User: How does an antibody grip a surface where greasy leucines and a tryptophan lie among arginines, a lysine and exposed backbone groups? That is the problem posed by this site on an AlpA family phage regulatory protein.

Target: MAKETIPTSGMIRPKRLAELLGVSESTIWRKAKNGTLPRPVKLSERVAAFDAVEINRWLAERREVA

Starting antibody Fv: VH: QITLKESGPTLVKPTQTLTLTCTVSGFSLTKYNVNWIRQPPGKALEWLGVITLAGITIYNAAFMSRLTITKDNSKNQVVLTMNNMDPVDTATYYCARTDQLGDSDIIAYWGQGTLVTVSS VL: DIQMTQSPSSLSASVGDRVTITCKASQDIDDELAWYQQKPGKAPKLLIYDASRRLTGVPDRFSGSGYGTDFTFTISSLQPEDIATYFCQQYDDFTLTFGQGTKLEIK

Predicted structure:
Amino acid sequence: MAKETIPTSGMIRPKRLAELLGVSESTIWRKAKNGTLPRPVKLSERVAAFDAVEINRWLAERREVA
Amino acid sequence: QITLKESGPTLVKPTQTLTLTCTVSGFSLTKYNVNWIRQPPGKALEWLGVITLAGITIYNAAFMSRLTITKDNSKNQVVLTMNNMDPVDTATYYCARTDQLGDSDIIAYWGQGTLVTVSS
Amino acid sequence: DIQMTQSPSSLSASVGDRVTITCKASQDIDDELAWYQQKPGKAPKLLIYDASRRLTGVPDRFSGSGYGTDFTFTISSLQPEDIATYFCQQYDDFTLTFGQGTKLEIK
């Protein structure tokens, strides 16, 4: 079953988050820029990723409790 | 041909739970997000939520306490459950597929809609 | 949530007229706005996305423009088949919101 595949901890690359949310990677970056998604963490000058704890907190605010 | 079709009861009583099924064809639920949207008579459309291809749900905060969206990929069905219905929830309910157009994600294919009346 | 304020709420025009409908967003949404046409008893039909991009197959008399908070939808020469309600929708936020619609009638 694919419905609960967001990691509970660690870092999520923008492309992977896009796959999980079913949106383009461009959408992920636009939503991060405009504050709709939690801001990514820069891991290096050219690499950014999303904190899984922050993403799960963001989802909990928009998801029915199981 | 891409189609989405909403089915379920057309009349519910206040406090009852509404369950609507969206049956899709021409595409796989493992590859596209499906949204639920409603339109109260004479009013603006209201987005209720989405279930992603991966099965993750994102709800409109205004409805999230009463709203559940689930799906069965093998049956091509997306199910909306909405608890504690009230006459103000009377609306036409649509399911709709999100498509990627250019580098944007936009609702492009809609079902025909089903009118649900909440009345004693 | 981002509120979309659309005007006018209704409009009567003659065949051949230029029709203009506006939407105002409560905050900057860049160009992340779509326009839909909805005929009575039918599902909405997407006409324009990213504020100004016409979907393939949509007649060129339909156009959109705008960036930021102020957006315009134009029908350059109204045809009888254009009778419908038109509404905008923003997708800058994950919570999608819609304008209340403009009911377009032919005089």
């Amino acid at each position: 079953m694919a419905k609960e595949t967001i990691p509970t901890s660690g870092m999520i690359r923008p492309k992977r988050l896009a796959e999980l949310l079913g949106v383009s990677e461009s959408t992920i970056w636009r939503k991060a820029k405009n504050g709709t998604l939690p801001r990514p963490v820069k891991l290096s000058e050219r690499v950014a990723a999303f904190d899984a704890v922050e993403i799960n907190r963001w989802l909990a605010e928009r998801r029915e409790v199981a | 041909q891409i189609t989405l079709k909403e089915s379920g009861p057309t009349l519910v009583k206040p406090t009852q739970t509404l369950t609507l099924t969206c049956t899709v064809s021409g595409f796989s639920l493992t590859k596209y997000n499906v949204n639920w949207i409603r339109q109260p008579p004479g009013k603006a459309l209201e987005w209720l939520g989405v279930i992603t291809l991966a099965g993750i749900t994102i709800y409109n905060a205004a409805f999230m306490s009463r709203l559940t969206i689930t799906k069965d990929n093998s049956k091509n069905q997306v199910v909306l459950t909405m608890n504690n219905m009230d006459p103000v929830d009377t609306a036409t309910y649509y399911c709709a597929r999100t498509d990627q157009l250019g580098d944007s994600d936009i609702i492009a294919y809609w079902g025909q809609g089903t009118l649900v009346t909440v009345s004693s | 949530d981002i509120q979309m304020t659309q005007s006018p709420s209704s409009l009567s025009a003659s065949v051949g007229d230029r029709v203009t409908i506006t939407c105002k967003a409560s905050q900057d949404i860049d160009d992340e706005l779509a326009w839909y046409q909805q005929k009575p008893g039918k599902a909405p039909k997407l006409l324009i996305y990213d504020a100004s991009r016409r979907l393939t197959g949509v007649p060129d008399r339909f156009s959109g423009s705008g960036y930021g908070t102020d957006f315009t939808f134009t029908i350059s020469s109204l045809q009888p088949e254009d009778i419908a309600t038109y509404f905008c929708q923003q997708y800058d936020d994950f919570t999608l919101t819609f304008g209340q619609g403009t009911k377009l009638e032919i005089k």

Reply: It has to cover the nonpolar surface while finding partners for the polar groups it buries. All structures and binding effects here are inferred by computation, not observed in experiments. Numbering runs sequentially along each chain, without an antibody numbering scheme, and each mutant is compared with the parent sequence, meaning the best design so far.

User: Heavy Ile56, in CDR-H2, rests against target Ile6 and Leu20. What does I56L do?

Reply: The mutant scores level with the parent sequence, so isoleucine stays. Leucine leans on target Leu59 instead, and the backbone of heavy Thr57 gains a hydrogen bond to target Arg63, while some contacts elsewhere lapse. One hydrophobic arrangement seems to substitute for another.

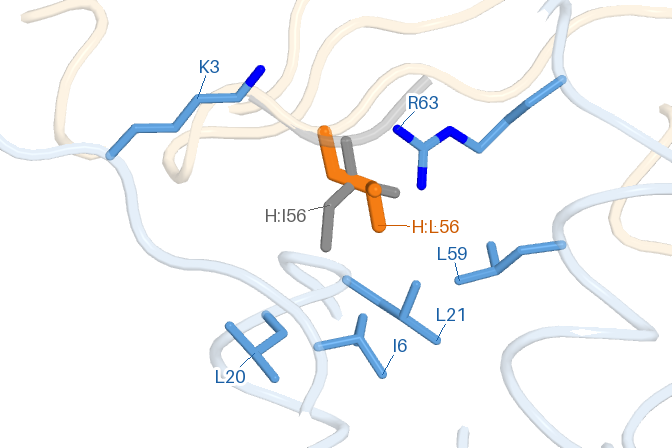
Heavy I56L, with the old side chain gray, the new one orange, and target residues including Ile6, Leu20 and Leu59 blue. These views use one predicted model apiece and draw its polar contacts as dashes; the discussion ignores those that don't recur across predictions.

User: In CDR-H3, heavy Asp105 touches target Val23 and Ser24 and hydrogen-bonds to Ser24 and Thr27. What about D105E?

Reply: This scores above the parent sequence and is carried forward. Glutamate keeps those hydrogen bonds and lies against target Val23 and Thr27, while the backbone of heavy Asp103 gains a bond to Thr27. The extra methylene probably lets the carboxylate reach its partners with the loop better seated.

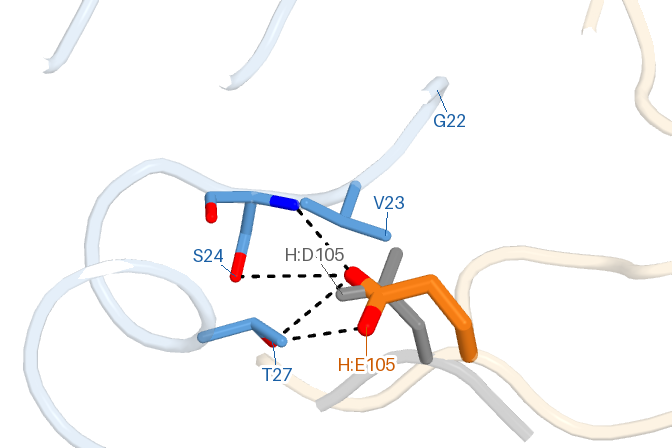
Heavy D105E beside target Val23, Ser24 and Thr27.

User: Heavy Thr57 in CDR-H2 only grazes target Leu59 and Arg63. How does T57S fare?

Reply: It scores about the same, and threonine remains. Serine still brushes target Arg63, though heavy Ile56 loses contact with target Leu59. The threonine methyl appears to matter little.

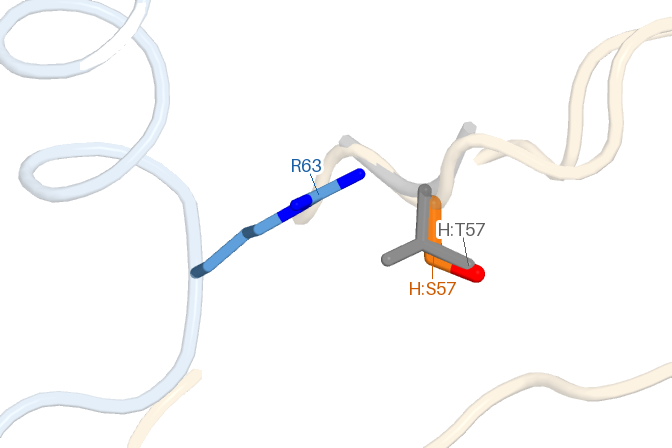
Heavy T57S near target Arg63.

User: Light Asp92, in CDR-L3, hydrogen-bonds to target Asn34 and, through its backbone, to Lys31. What happens with D92E?

Reply: The mutant scores on a par with the parent sequence and is not kept. Glutamate preserves both bonds and adds packing against target Asn34, so extra length with the same charge seems to offer little here.

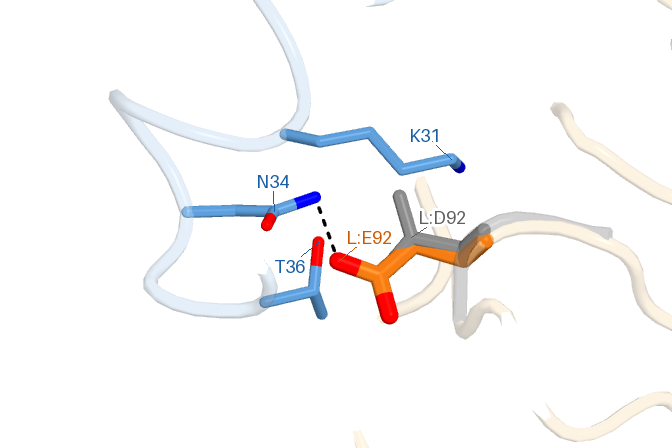
Light D92E with target Lys31, Asn34 and Thr36.

User: Heavy Ser104 in CDR-H3 makes only glancing contact with target Arg30. And S104Q?

Reply: There is no clear change, so serine stays. Glutamine reaches far enough to hydrogen-bond to target Arg30, but that bond may only repay the cost of taking a flexible side chain out of water.

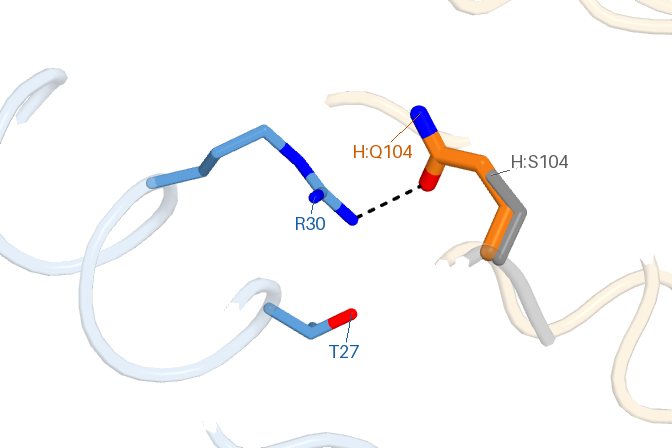
Heavy S104Q near target Thr27 and Arg30.

User: Next to it, heavy Asp103 sits against target Ser26, and its backbone bonds to Ser24, Thr27 and Arg30. What does D103I give?

Reply: It scores below the parent sequence and is set aside. The mutant's complex cannot be modelled reliably, so its contacts are unknown. One guess is that a branched, nonpolar side chain disturbs the loop shape that presents those backbone groups.

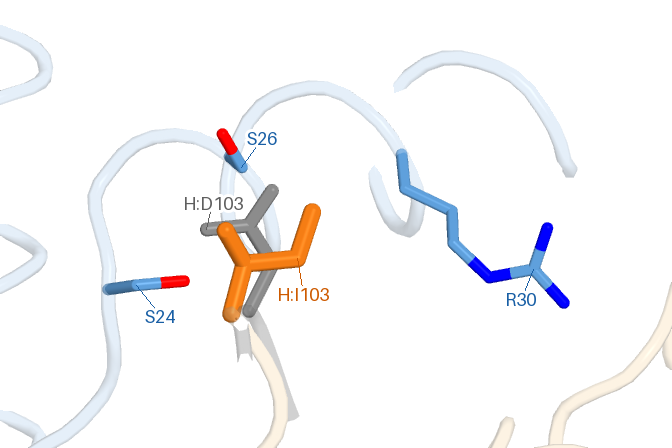
Heavy D103I with target Ser24, Ser26 and Arg30.

User: And heavy D103E, replacing that same aspartate beside target Ser26?

Reply: This one scores even with the parent sequence, which keeps aspartate. The backbone bonds all survive, although the packing against target Ser26 goes. The position may need an acidic or at least polar side chain more than a particular length.

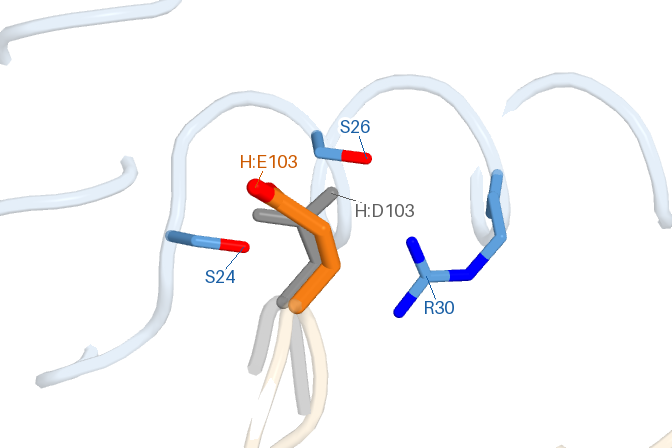
Heavy D103E with target Ser24, Ser26 and Arg30.

User: Heavy Ile58 in CDR-H2 contacts target Trp58 and Arg62. What comes of I58W?

Reply: The mutant scores above the parent sequence and takes its place. The new tryptophan lies against target Leu21 and Arg62, while heavy Tyr59 stops packing against that arginine. The broad indole plausibly helps by reaching across to nonpolar surface that isoleucine misses.

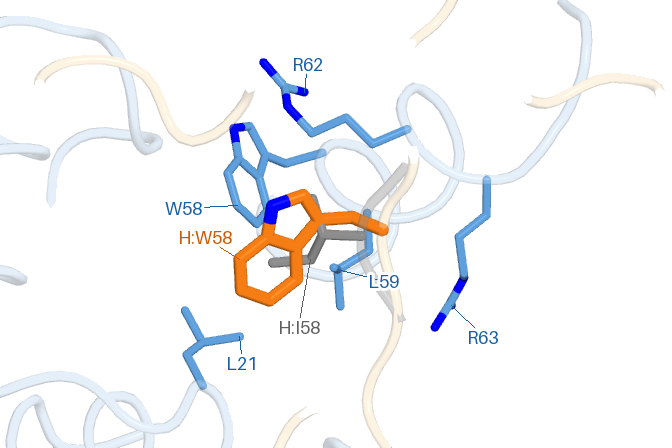
Heavy I58W among target Leu21, Trp58, Leu59 and Arg62.

User: Its neighbour, heavy Tyr59, pairs backbone to backbone with target Arg62 and rests on Arg63. How about Y59W?

Reply: The two sequences score alike, so tyrosine is retained. Tryptophan keeps both interactions and adds a hydrogen bond to the backbone of target Arg63, and heavy Trp58 picks up target Leu59. Either aromatic ring seems adequate.

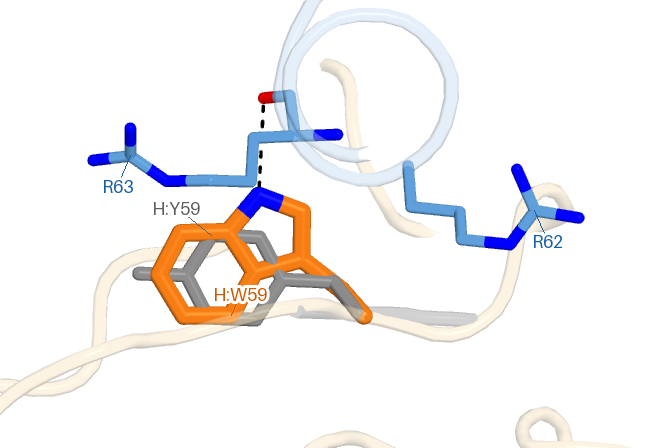
Heavy Y59W beside target Arg62 and Arg63.

User: What if that tyrosine on target Arg63 becomes leucine, heavy Y59L?

Reply: That scores below the parent sequence and is dropped. The backbone pairing persists, but the packing against target Arg63 disappears, and heavy Ile56 loses target Leu20. A flat ring probably lies along the arginine better than a branched aliphatic group can.

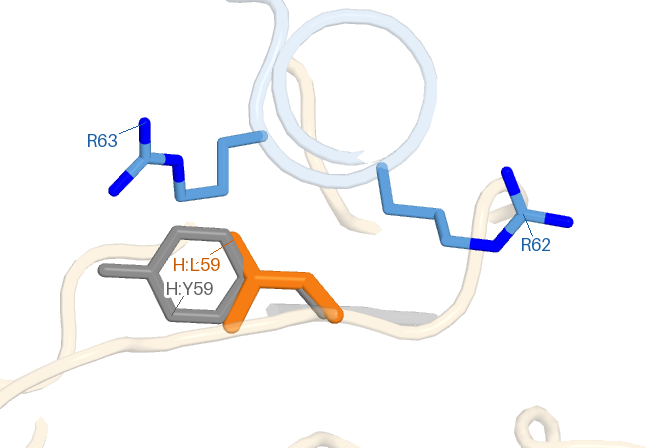
Heavy Y59L beside target Arg62 and Arg63.

User: Heavy Trp58 touches target Leu21 and Arg62. What is the effect of W58K?

Reply: It scores roughly level with the parent sequence, and tryptophan stays. Lysine runs along target Trp58 and Leu59, hydrogen-bonds to the backbone of that tryptophan and forms a salt bridge with target Glu61. Nearby contacts shift, with heavy Tyr59 losing its hold on target Arg62 and Arg63. The new interactions apparently offset the losses.

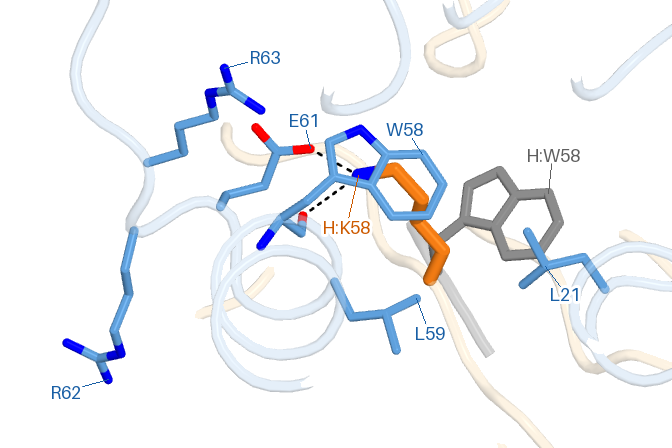
Heavy W58K among target Leu21, Trp58, Leu59, Glu61 and Arg62.

User: Light Asp92 still bonds to target Asn34 and, by its backbone, to Lys31. What does D92N do?

Reply: It scores above the parent sequence, and the replacement is adopted. Asparagine keeps only the backbone bond to target Lys31, so the contacts do not explain the gain. Since glutamate makes no difference here, removing the negative charge may be what helps, perhaps by lowering the cost of shedding water.

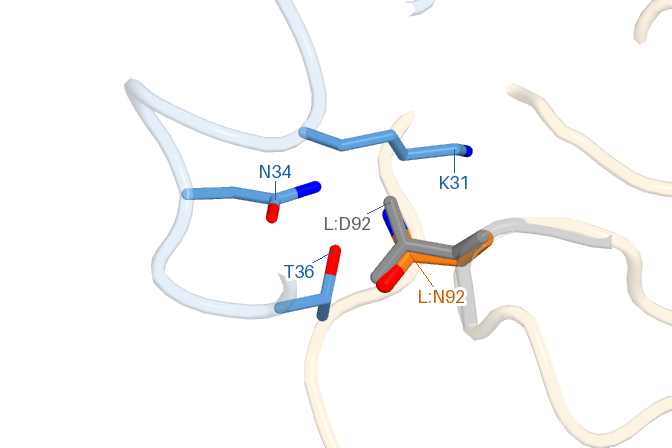
Light D92N with target Lys31, Asn34 and Thr36.

User: Heavy Glu105 lies against target Val23 and Thr27 and bonds to Ser24 and Thr27. How does E105D fare in this background?

Reply: The reversal scores below the parent sequence, so glutamate remains. Aspartate holds the hydrogen bonds but no longer packs against target Thr27, and heavy Asp103 loses its backbone bond to that threonine. A new backbone bond from heavy Ala54 to target Glu4 evidently does not compensate. This mirrors D105E and supports the idea that reach matters.

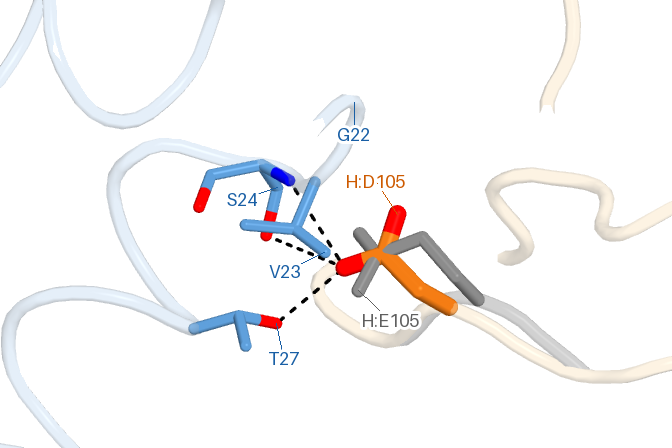
Heavy E105D beside target Val23, Ser24 and Thr27.

User: Heavy Ile56 now sits against target Leu20 and Leu59. What about I56T?

Reply: The mutant scores far below the parent sequence and is discarded. Threonine still touches target Leu59, but trades packing against Leu20 for a hydrogen bond to its backbone. Given that leucine is tolerated, the likely problem is a smaller, polar side chain in a spot that favors hydrophobic bulk.

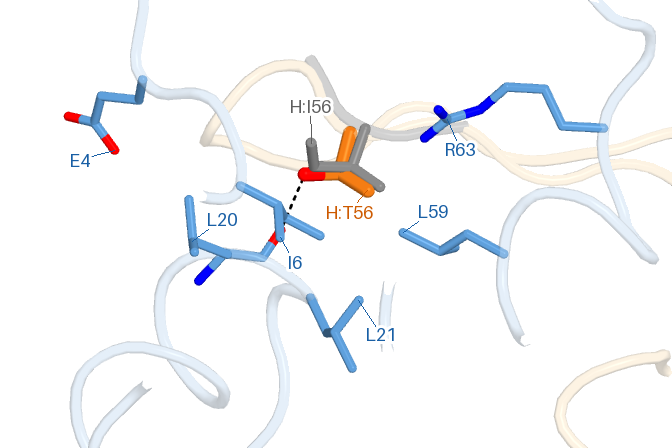
Heavy I56T among target Ile6, Leu20 and Leu59.

User: Light Asp31, in CDR-L1, has no consistent contact with the target. What happens with D31K?

Reply: This scores above the parent sequence and is carried forward. Lysine makes no lasting contact either, so direct interactions cannot account for the result. Reversing the charge might ease repulsion within this acidic loop or alter longer-range electrostatics, but that is conjecture.

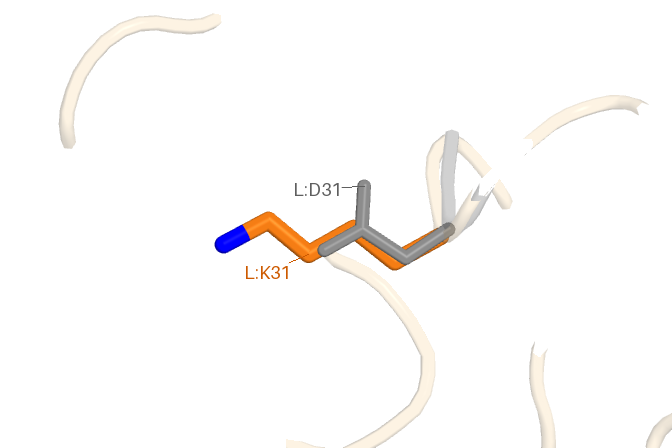
Light D31K, with no target residue near enough to be drawn.

User: Heavy Trp58 at this point rests on target Leu21. What does W58L give?

Reply: It scores far below the parent sequence, so tryptophan is kept. Leucine touches target Trp58 and Arg62, much as isoleucine does, and misses Leu21. Despite some new contacts elsewhere, heavy Ile56 loses target Leu59 and heavy Thr57 loses its backbone bond to target Arg63. With tryptophan and lysine both doing well, long reach seems to count for more than hydrophobicity alone.

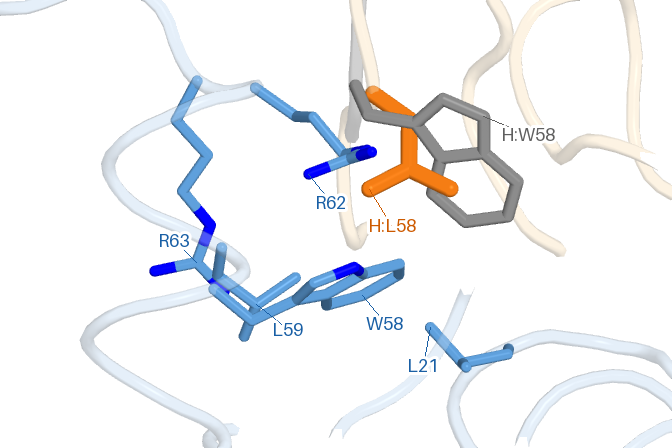
Heavy W58L among target Leu21, Trp58, Leu59, Arg62 and Arg63.

User: Which design comes out best overall?

Reply: The one combining heavy I58W and D105E with light D31K and D92N. It scores far above the starting design, and its interface is predicted with confidence.

Final design: VH: QITLKESGPTLVKPTQTLTLTCTVSGFSLTKYNVNWIRQPPGKALEWLGVITLAGITWYNAAFMSRLTITKDNSKNQVVLTMNNMDPVDTATYYCARTDQLGDSEIIAYWGQGTLVTVSS VL: DIQMTQSPSSLSASVGDRVTITCKASQDIDKELAWYQQKPGKAPKLLIYDASRRLTGVPDRFSGSGYGTDFTFTISSLQPEDIATYFCQQYNDFTLTFGQGTKLEIK

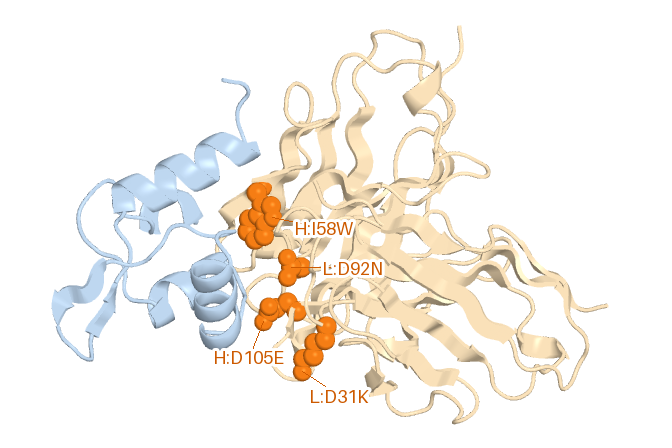
The whole final complex, with the target pale blue, the binder pale orange and the side chains that differ from the start as orange spheres.

User: So what does this target want from a binder?

Reply: In CDR-H2, the predictions favor covering the patch around target Leu20, Leu21 and Leu59. That means isoleucine or leucine at heavy 56 and a long side chain at heavy 58, either tryptophan or lysine, with an aromatic ring at heavy 59 beside target Arg63. In CDR-H3, they favor glutamate at heavy 105 to reach target Ser24 and Thr27, and either acidic residue at heavy 103, whose backbone does the hydrogen bonding.

On the light chain, Glu32 forms salt bridges with target Arg30 and Lys31, and light Phe94 rests against target Lys31, Leu37 and Trp58, though no mutant tests either position. Asparagine at light 92 and lysine at light 31 are preferred to aspartate, so a basic site does not call for acid everywhere.

For predicted binding, the choices to avoid are threonine at heavy 56, shorter branched side chains at heavy 58 or 59, isoleucine at heavy 103 and aspartate at heavy 105. An added hydrogen bond alone is a poor guide to which replacement the predictions will favor.